# Tuning a minibinder against a bacterial acetyltransferase

The binder covers a surface near the N-terminus of a bacterial acetyltransferase, where a helical stretch leads through a loop into a β-strand. The binder has 89 residues and meets this surface with three strands, a loop and a helix.

Target sequence: MQHLLEIDYLEKLKDYYVGDKAIIHKYARIYNMSNQKEYISIGNETVIDGELLVFKYGGQISIGNNCYVGMGTRIWSGEKVQIGNDVLISHNVNIIDTNSHELDYIERAESYHQLVRNDHKQYKGNIVTKEIIIEDNVWISFNVTILKGVRIGQGAIIAANTVITKNVPSFVMMGGNPAYIIKKLD

Starting binder sequence: SNRRLELFAINVRKPGGKTYVALVFEVFPDDQDPDRKLYQVRVYVHDEGDFDTIRLAKVFEFELPADASDGDVYSKSLDFVEEVVALEN

Modelled complex:
């Protein structure tokens, strides 16, 4: 299915910033529900094949220069996702700075009922958000999940199928679930 | 009539406050040569920050061998955008 129709792409240009020589691929889906252009920024020569979403209740996505966001990848922000320069994000990665739903089961039931029954309202509920920072020169392989509040240090490599729930030091390779340092990259 | 399939869009920003958007399509003629592919590049221009100034500046068509890389398509499309940049300045 084509994602970017001629009219659809042109209409969406006012919803996000796109740098010089950046490429928005036909598979890309960019949803700025805030309708404020500065809340989604795509740097120079960056290629977007995946999905970027800023929720209506909040969020901001900043992607630096010379990055790649692979097909099937979702970057969803309710607070802030900041990605540096020269970052390679492969296919089917999830970078989500929110818990999606509440940990308390009563609050979760109430929040879910509101979401399902009130399609026309912007409802955050009591979910927790915390910014994600991905520094320069990081490589995130496919099927990786990065959860809220994580900082990934410069030059780190995240192996395929890894779930990152805590900060990652610079210049290490992370893998596993739960994730651990496989080796230093120096 | 020829069907078009969108491949990608290229955004080009230049000093002086103009932004150029190239929409790049593959075109499928009724008498398609299996050894060649036909492409169309539609180059739009607008003032930075003022989408309502957007207009279609020029349309280009070109062919490449069927085995040309995605990079060949991108490079050729970018050359056409630069041609429009030159015409607009």
């Amino acid at each position: 299915m084509q994602h970017l129709l001629e009219i659809d792409y042109l209409e969406k240009l006012k919803d996000y910033y796109v740098g010089d020589k950046a490429i928005i691929h036909k598979y890309a889906r960019i949803y700025n529900m805030s309708n404020q252009k500065e809340y989604i920024s795509i740097g120079n020569e960056t290629v977007i094949d995946g999905e970027l979403l800023v929720f209506k209740y909040g969020g901001q996505i900043s992607i630096g220069n010379n990055c790649y966001v692979g097909m099937g990848t979702r970057i969803w922000s309710g607070e802030k996702v900041q990605i540096g320069n020269d970052v390679l994000i492969s296919h089917n990665v999830n970078i989500i700075d929110t818990n999606s739903h509440e940990l308390d089961y009563i609050e979760r039931a109430e929040s879910y009922h509101q979401l399902v029954r009130n399609d026309h309202k912007q409802y955050k509920g009591n979910i927790v958000t915390k910014e994600i920072i991905i520094e320069d020169n990081v490589w995130i392989s496919f099927n990786v999940t990065i959860l809220k509040g994580v900082r990934i240090g410069q030059g780190a490599i995240i192996a395929a199928n890894t779930v990152i729930t805590k900060n990652v030091p610079s210049f290490v390779m992370m893998g596993g679930n739960p994730a651990y340092i496989i080796k230093k990259l120096d | 009539s020829n069907r078009r399939l969108e491949l990608f869009a290229i955004n080009v920003r230049k000093p002086g406050g103009k932004t150029y958007v190239a929409l790049v399509f593959e075109v499928f003629p009724d008498d398609q040569d299996p050894d060649r592919k036909l492409y169309q590049v539609r180059v739009y221009v607008h003032d930075e920050g003022d989408f309502d100034t957007i207009r279609l500046a020029k349309v280009f068509e070109f062919e490449l061998p069927a085995d040309a890389s995605d990079g060949d398509v991108y490079s050729k499309s970018l050359d056409f955008v630069e041609e429009v940049v030159a015409l607009e300045n």

Every verdict on binding here comes from a prediction, so structures and outcomes alike are computed rather than measured. Each trial makes one or more swaps in the binder and is compared with the parent sequence, meaning the best design so far.

## 1. F8P

F8P is predicted to be damaging. Binder Phe8, in the first strand, lies against target Ile23 and His25, and with proline there the model finds no reliable placement for the binder. Proline lacks a backbone NH and fits strands poorly, so it may disturb pairing with the target strand as well as removing the aromatic contact.

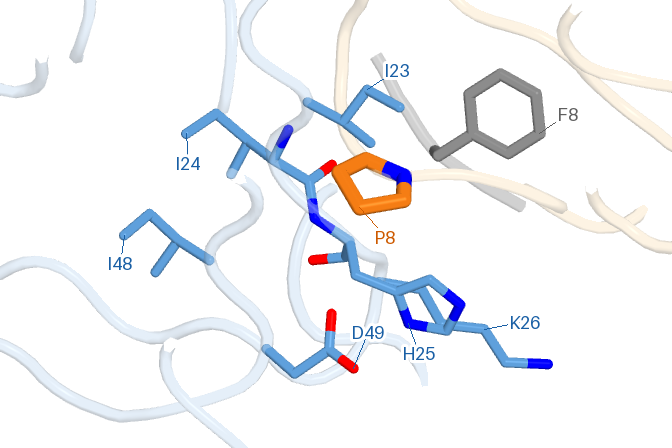
F8P laid onto the parent's pose, with the old side chain gray, the new one orange and target residues, including Ile23 and His25, blue. Dashes in these pictures mark polar contacts in a single prediction; only those that persist from model to model count as bonds in the text.

## 2. R42I

R42I is predicted to be severely damaging. In the binder's third strand, Arg42 forms a salt bridge with target Glu6, whereas the isoleucine variant has no convincing docked arrangement. Leaving that carboxylate without its partner is a plausible cost, at least in the starting design.

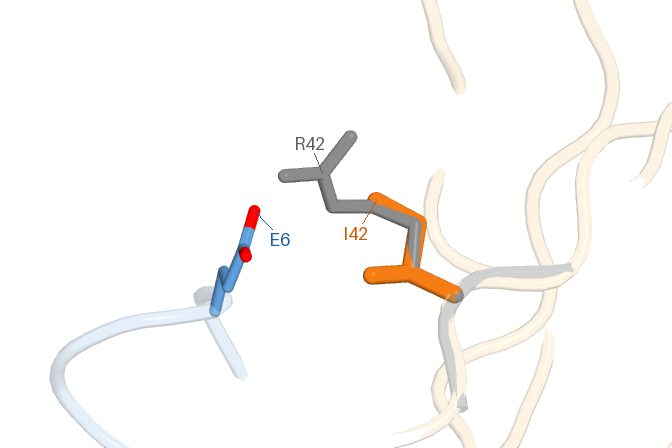
R42I overlaid on the parent's pose, beside target Glu6.

## 3. A9G and I54N

Together, A9G and I54N are predicted to be damaging. Glycine at binder position 9 keeps the backbone hydrogen bond to target Ile24 but loses alanine's contact with target Tyr9. In the binder loop, Asn54 only grazes target Leu10, where isoleucine rested, and binder Phe51 also loses that leucine. Both swaps thin the hydrophobic cover of the target helix, so either could be responsible.

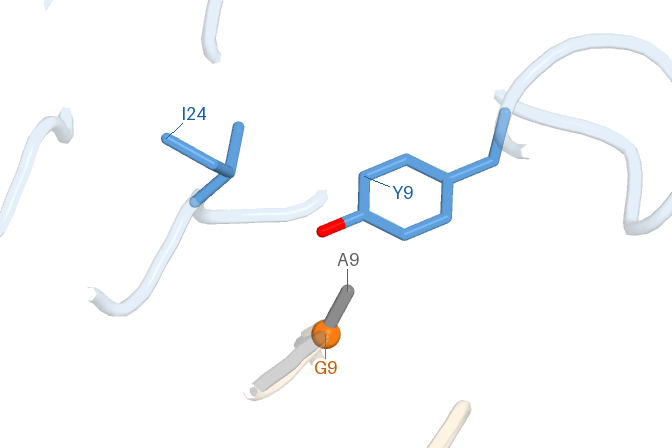
A9G with target Tyr9 and Ile24.

## 4. P15F, R42Q and T53S

The combination of P15F, R42Q and T53S is predicted to be strongly advantageous, and it becomes the parent sequence. Binder Gln42 replaces the salt bridge to target Glu6 with a hydrogen bond. Binder positions 15 (first strand) and 53 (loop) make no lasting target contact before or after.

The binder also shifts, its first strand apparently sliding by one residue. Its Phe8 takes over from Leu7 in backbone pairing with target Lys26, and its Ile10 now pairs with target Ile24. Binder Leu7 settles against target Tyr9, while binder Arg4 loses its salt bridge to target Glu6. The new alignment may underlie the gain, but no single swap can be credited.

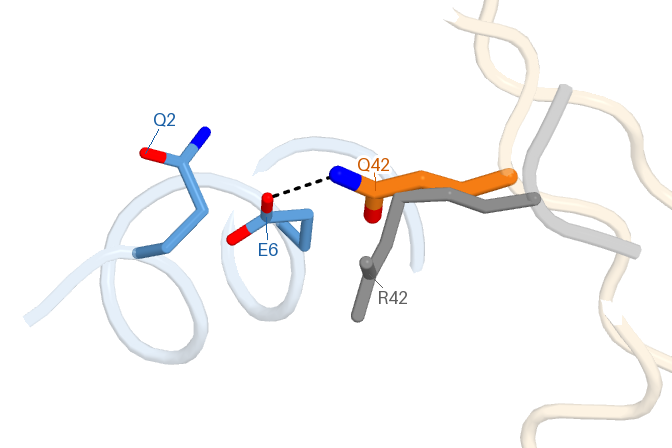
R42Q near target Gln2 and Glu6.

## 5. L78W and A86G

L78W and A86G, both in the binder helix, are predicted to be advantageous and are carried forward. In the shifted pose, binder Leu78 has no consistent partner, but the larger tryptophan reaches target Lys21 and Ile23. Binder Lys14 also picks up target Tyr17. Position 86 makes no steady contact either way, which makes the indole ring the likelier contributor, although the swaps are not tested separately.

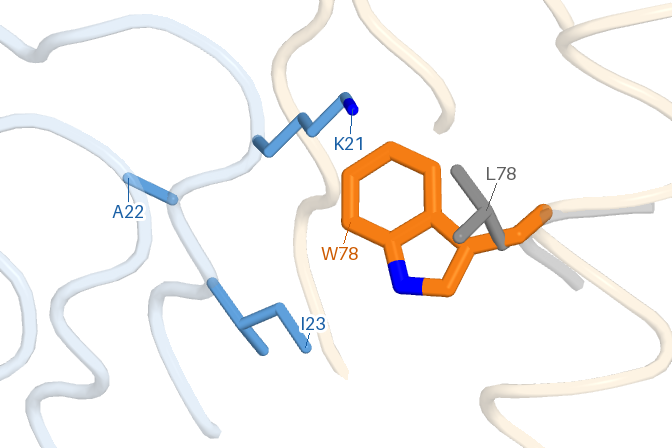
L78W alongside target Lys21, Ala22 and Ile23.

## 6. V12S, R13E and K14L

For V12S, R13E and K14L, the predicted effect is severely damaging. In the parent sequence, this part of the first strand grips the target loop. Binder Val12 touches target Val18 and pairs with the backbone of target Lys21 and Ala22, while binder Arg13 forms a salt bridge with target Asp20 and binder Lys14 lies along the loop. The variant cannot be placed with confidence. Glutamate may repel Asp20, but the other swaps could matter as much.

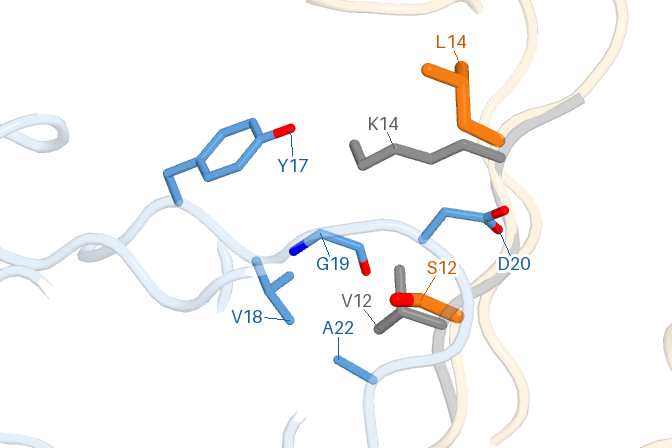
V12S and K14L superimposed on the parent's pose, near target Tyr17, Val18, Gly19 and Asp20.

## 7. L7F and Q42I

L7F with Q42I is predicted to be tolerated, leaving the parent sequence in place. Binder Phe7 keeps leucine's contact with target Tyr9 and adds target Lys26. Binder Ile42 still touches target Glu6 but cannot hydrogen-bond to it. Isoleucine here was very costly in trial 2, so its effect seems to depend on context: the shifted pose or the added packing may compensate.

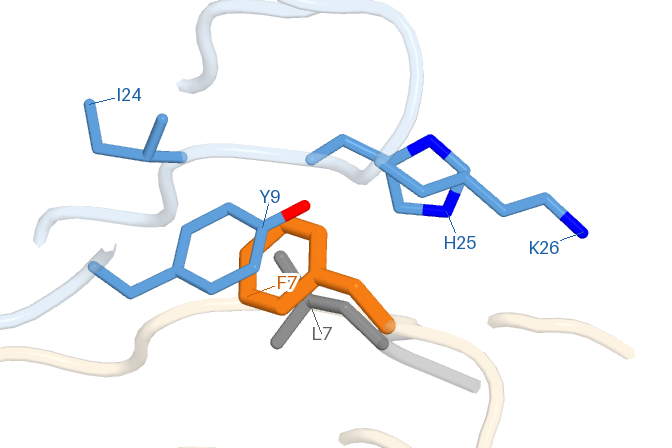
L7F among target Tyr9, Ile24, His25 and Lys26.

## 8. N11Q and Y44F

N11Q and Y44F are predicted to be neutral as a pair, and neither is kept. Binder Asn11 only brushes target Ala22 and Ile23, while the longer glutamine rests on Ile23. In the binder's third strand, Phe44 meets target Leu10 just as tyrosine does, suggesting that the hydroxyl is dispensable in this pose.

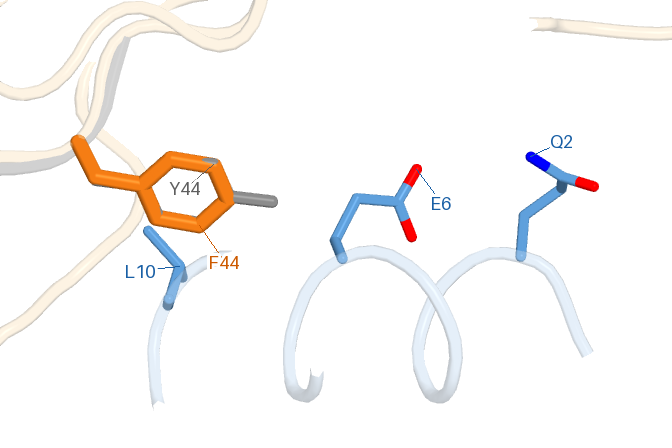
Y44F with target Gln2, Glu6 and Leu10.

## 9. L7V, L23R and F51N

Making L7V, L23R and F51N at once is predicted to be highly damaging. Binder Leu23, in the second strand, covers target Glu6, Tyr9 and Leu10. Arginine keeps only Tyr9 of these, adding a hydrogen bond to the backbone of target Leu5. Binder Val7 loses target Tyr9, and binder Asn51 gives up phenylalanine's packing against target Leu10 and Lys14. New hydrogen bonds to target His25 apparently cannot repay the lost coverage of the helix.

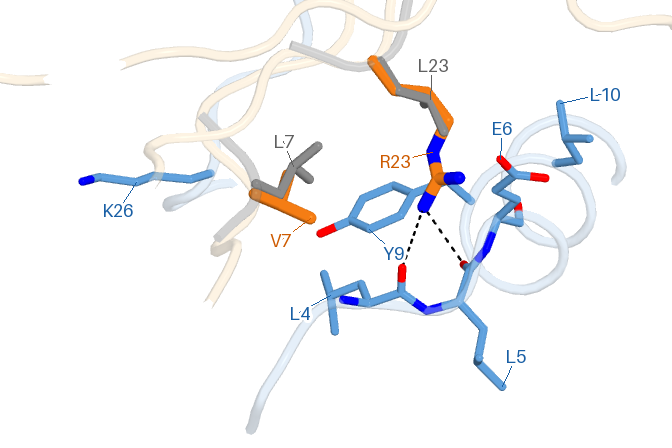
L23R and L7V with target residues including Leu5, Glu6, Tyr9, Leu10 and Lys26.

## 10. D70L

D70L is predicted to be tolerated, and the parent sequence stands. Aspartate and leucine at this binder helix position both make only glancing contact with target His25, which may be why removing the charge matters little.

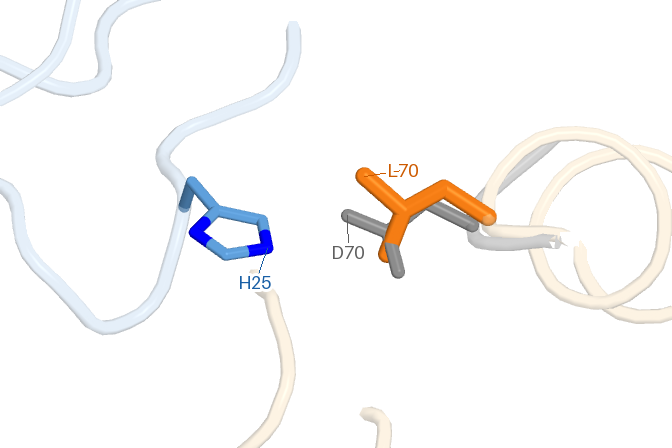
D70L next to target His25.

## 11. L7Y and V12A

The pair L7Y and V12A is predicted to be very damaging. Binder Tyr7 retains target Tyr9, adds target Lys26 and hydrogen-bonds to the backbone of target Ile24. Binder Ala12 preserves valine's backbone pairing and its contact with target Val18. The contacts do not explain this result. Alanine's weaker preference for strands is one possibility, but neither swap is isolated.

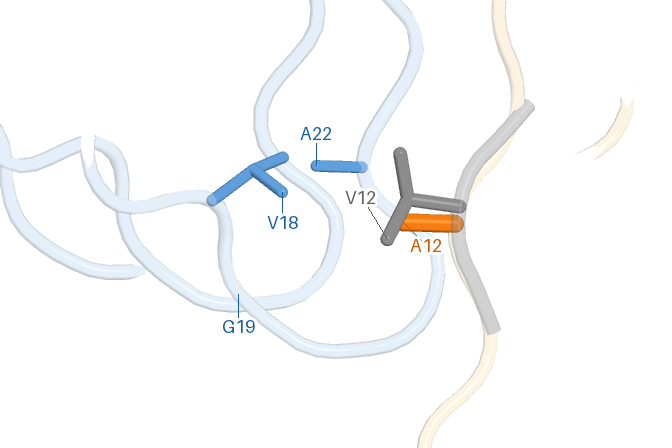
V12A beside target Val18, Gly19 and Ala22.

## 12. N11M

On its own, N11M is predicted to be advantageous, and it joins the parent sequence. Where binder Asn11 scarcely reaches target Ile23, methionine lies against it. Elsewhere, binder Ile10 gains target Leu13 and binder Asp70 hydrogen-bonds to target His25. Glutamine also reached Ile23 in trial 8 without a net gain, albeit alongside another swap, so a nonpolar side chain probably matters beyond length alone.

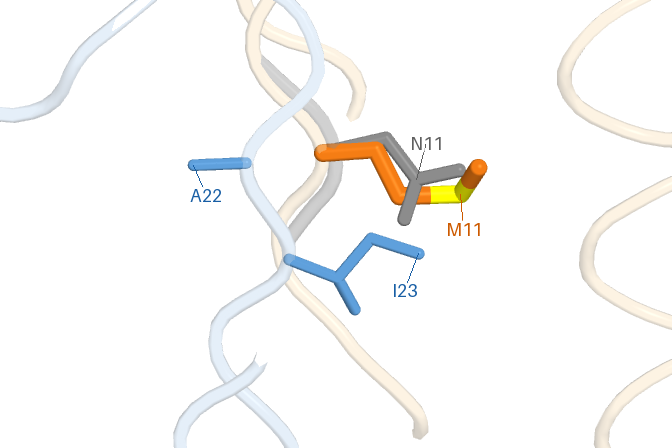
N11M with target Ala22 and Ile23.

## 13. K14G

K14G is predicted to be severely damaging. Binder Lys14 lies over target Gly19 and Asp20, hydrogen-bonds to the backbone of target Val18, and uses its own backbone to bond with Asp20. With glycine, no trustworthy complex emerges. Losing the side chain while loosening the backbone may release this end of the strand.

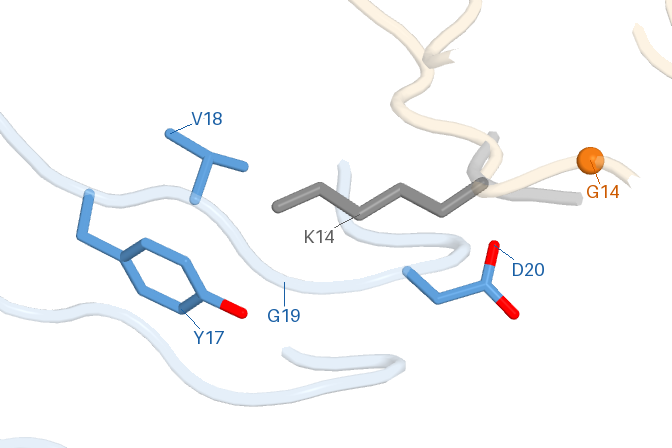
K14G laid onto the parent's pose, by target Tyr17, Val18, Gly19 and Asp20.

## 14. V12T, K14I and L23K

Taken together, V12T, K14I and L23K are predicted to be strongly damaging. Binder Thr12 keeps valine's contacts and adds hydrogen bonds to the target backbone, while binder Ile14 loses lysine's bond to target Val18. Binder Lys23 retains target Leu10 but leaves target Glu6 and Tyr9, and binder Gln42 loses its hydrogen bond. As in trial 9, a charge at position 23 may disrupt helix packing, though both trials include other swaps.

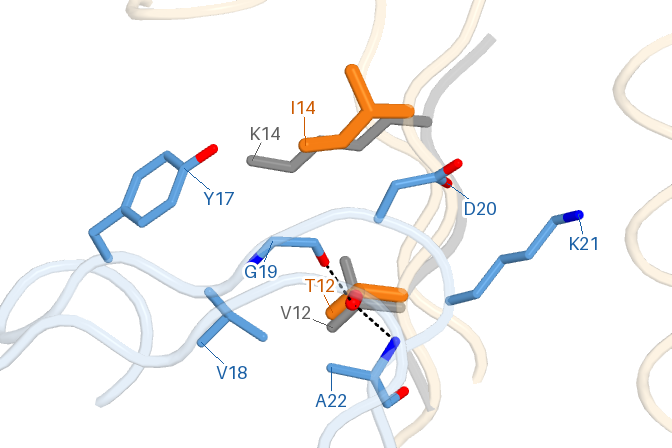
V12T and K14I along target residues Tyr17 through Ala22.

## 15. I10V

I10V is predicted to be tolerated but is not carried forward. Like binder Ile10, valine contacts target Leu13 and pairs with the backbone of target Ile24. Both are β-branched and hydrophobic, so the extra carbon appears to add little.

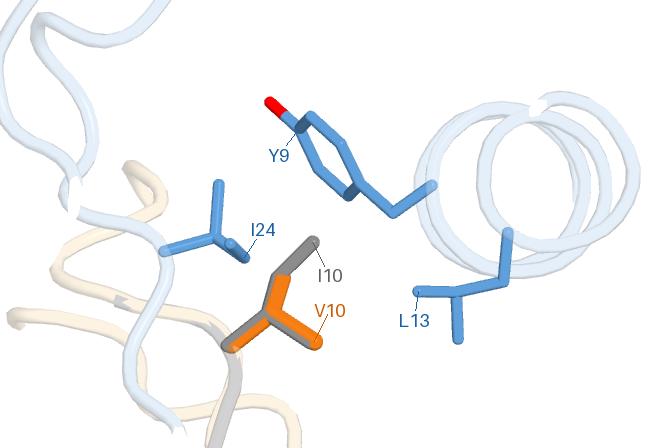
I10V near target Tyr9, Leu13 and Ile24.

## The final design

The best design is the one from trial 12, carrying N11M, P15F, R42Q, T53S, L78W and A86G. Its predicted binding is far better than that of the starting design, and its interface is modelled with confidence.

Final binder sequence: SNRRLELFAIMVRKFGGKTYVALVFEVFPDDQDPDRKLYQVQVYVHDEGDFDSIRLAKVFEFELPADASDGDVYSKSWDFVEEVVGLEN

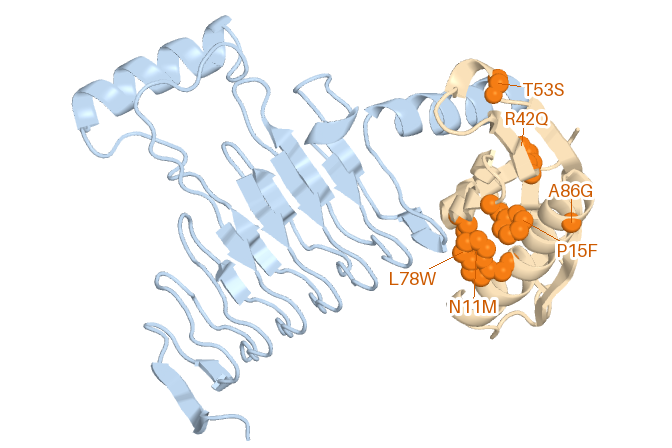
The whole final complex, with the target pale blue, the binder pale orange and side chains that differ from the start as orange spheres.

## What this target wants from a binder

The predictions favor a binder strand that pairs with the target's strand, here through the backbones of binder Phe8, Ile10 and Val12. Position 10 accepts isoleucine or valine. Farther along, binder Arg13 offers a positive charge to target Asp20, and binder Lys14 holds the target loop.

They also favor hydrophobic cover on two patches. Binder Leu7, Val21, Leu23, Phe25, Tyr44, Phe51 and Ile54 surround target Tyr9, Leu10 and Leu13, while the long or aromatic side chains of binder Met11, Tyr74 and Trp78 gather on target Ile23. Binder Gln42 gives target Glu6 a polar partner, though that bond can be spared in at least one setting.

The predictions argue against proline or glycine in the pairing strand. Combined swaps also suggest avoiding a smaller residue at binder position 12, a negative charge at 13, a positive charge at 23, and small polar residues at 51 and 54.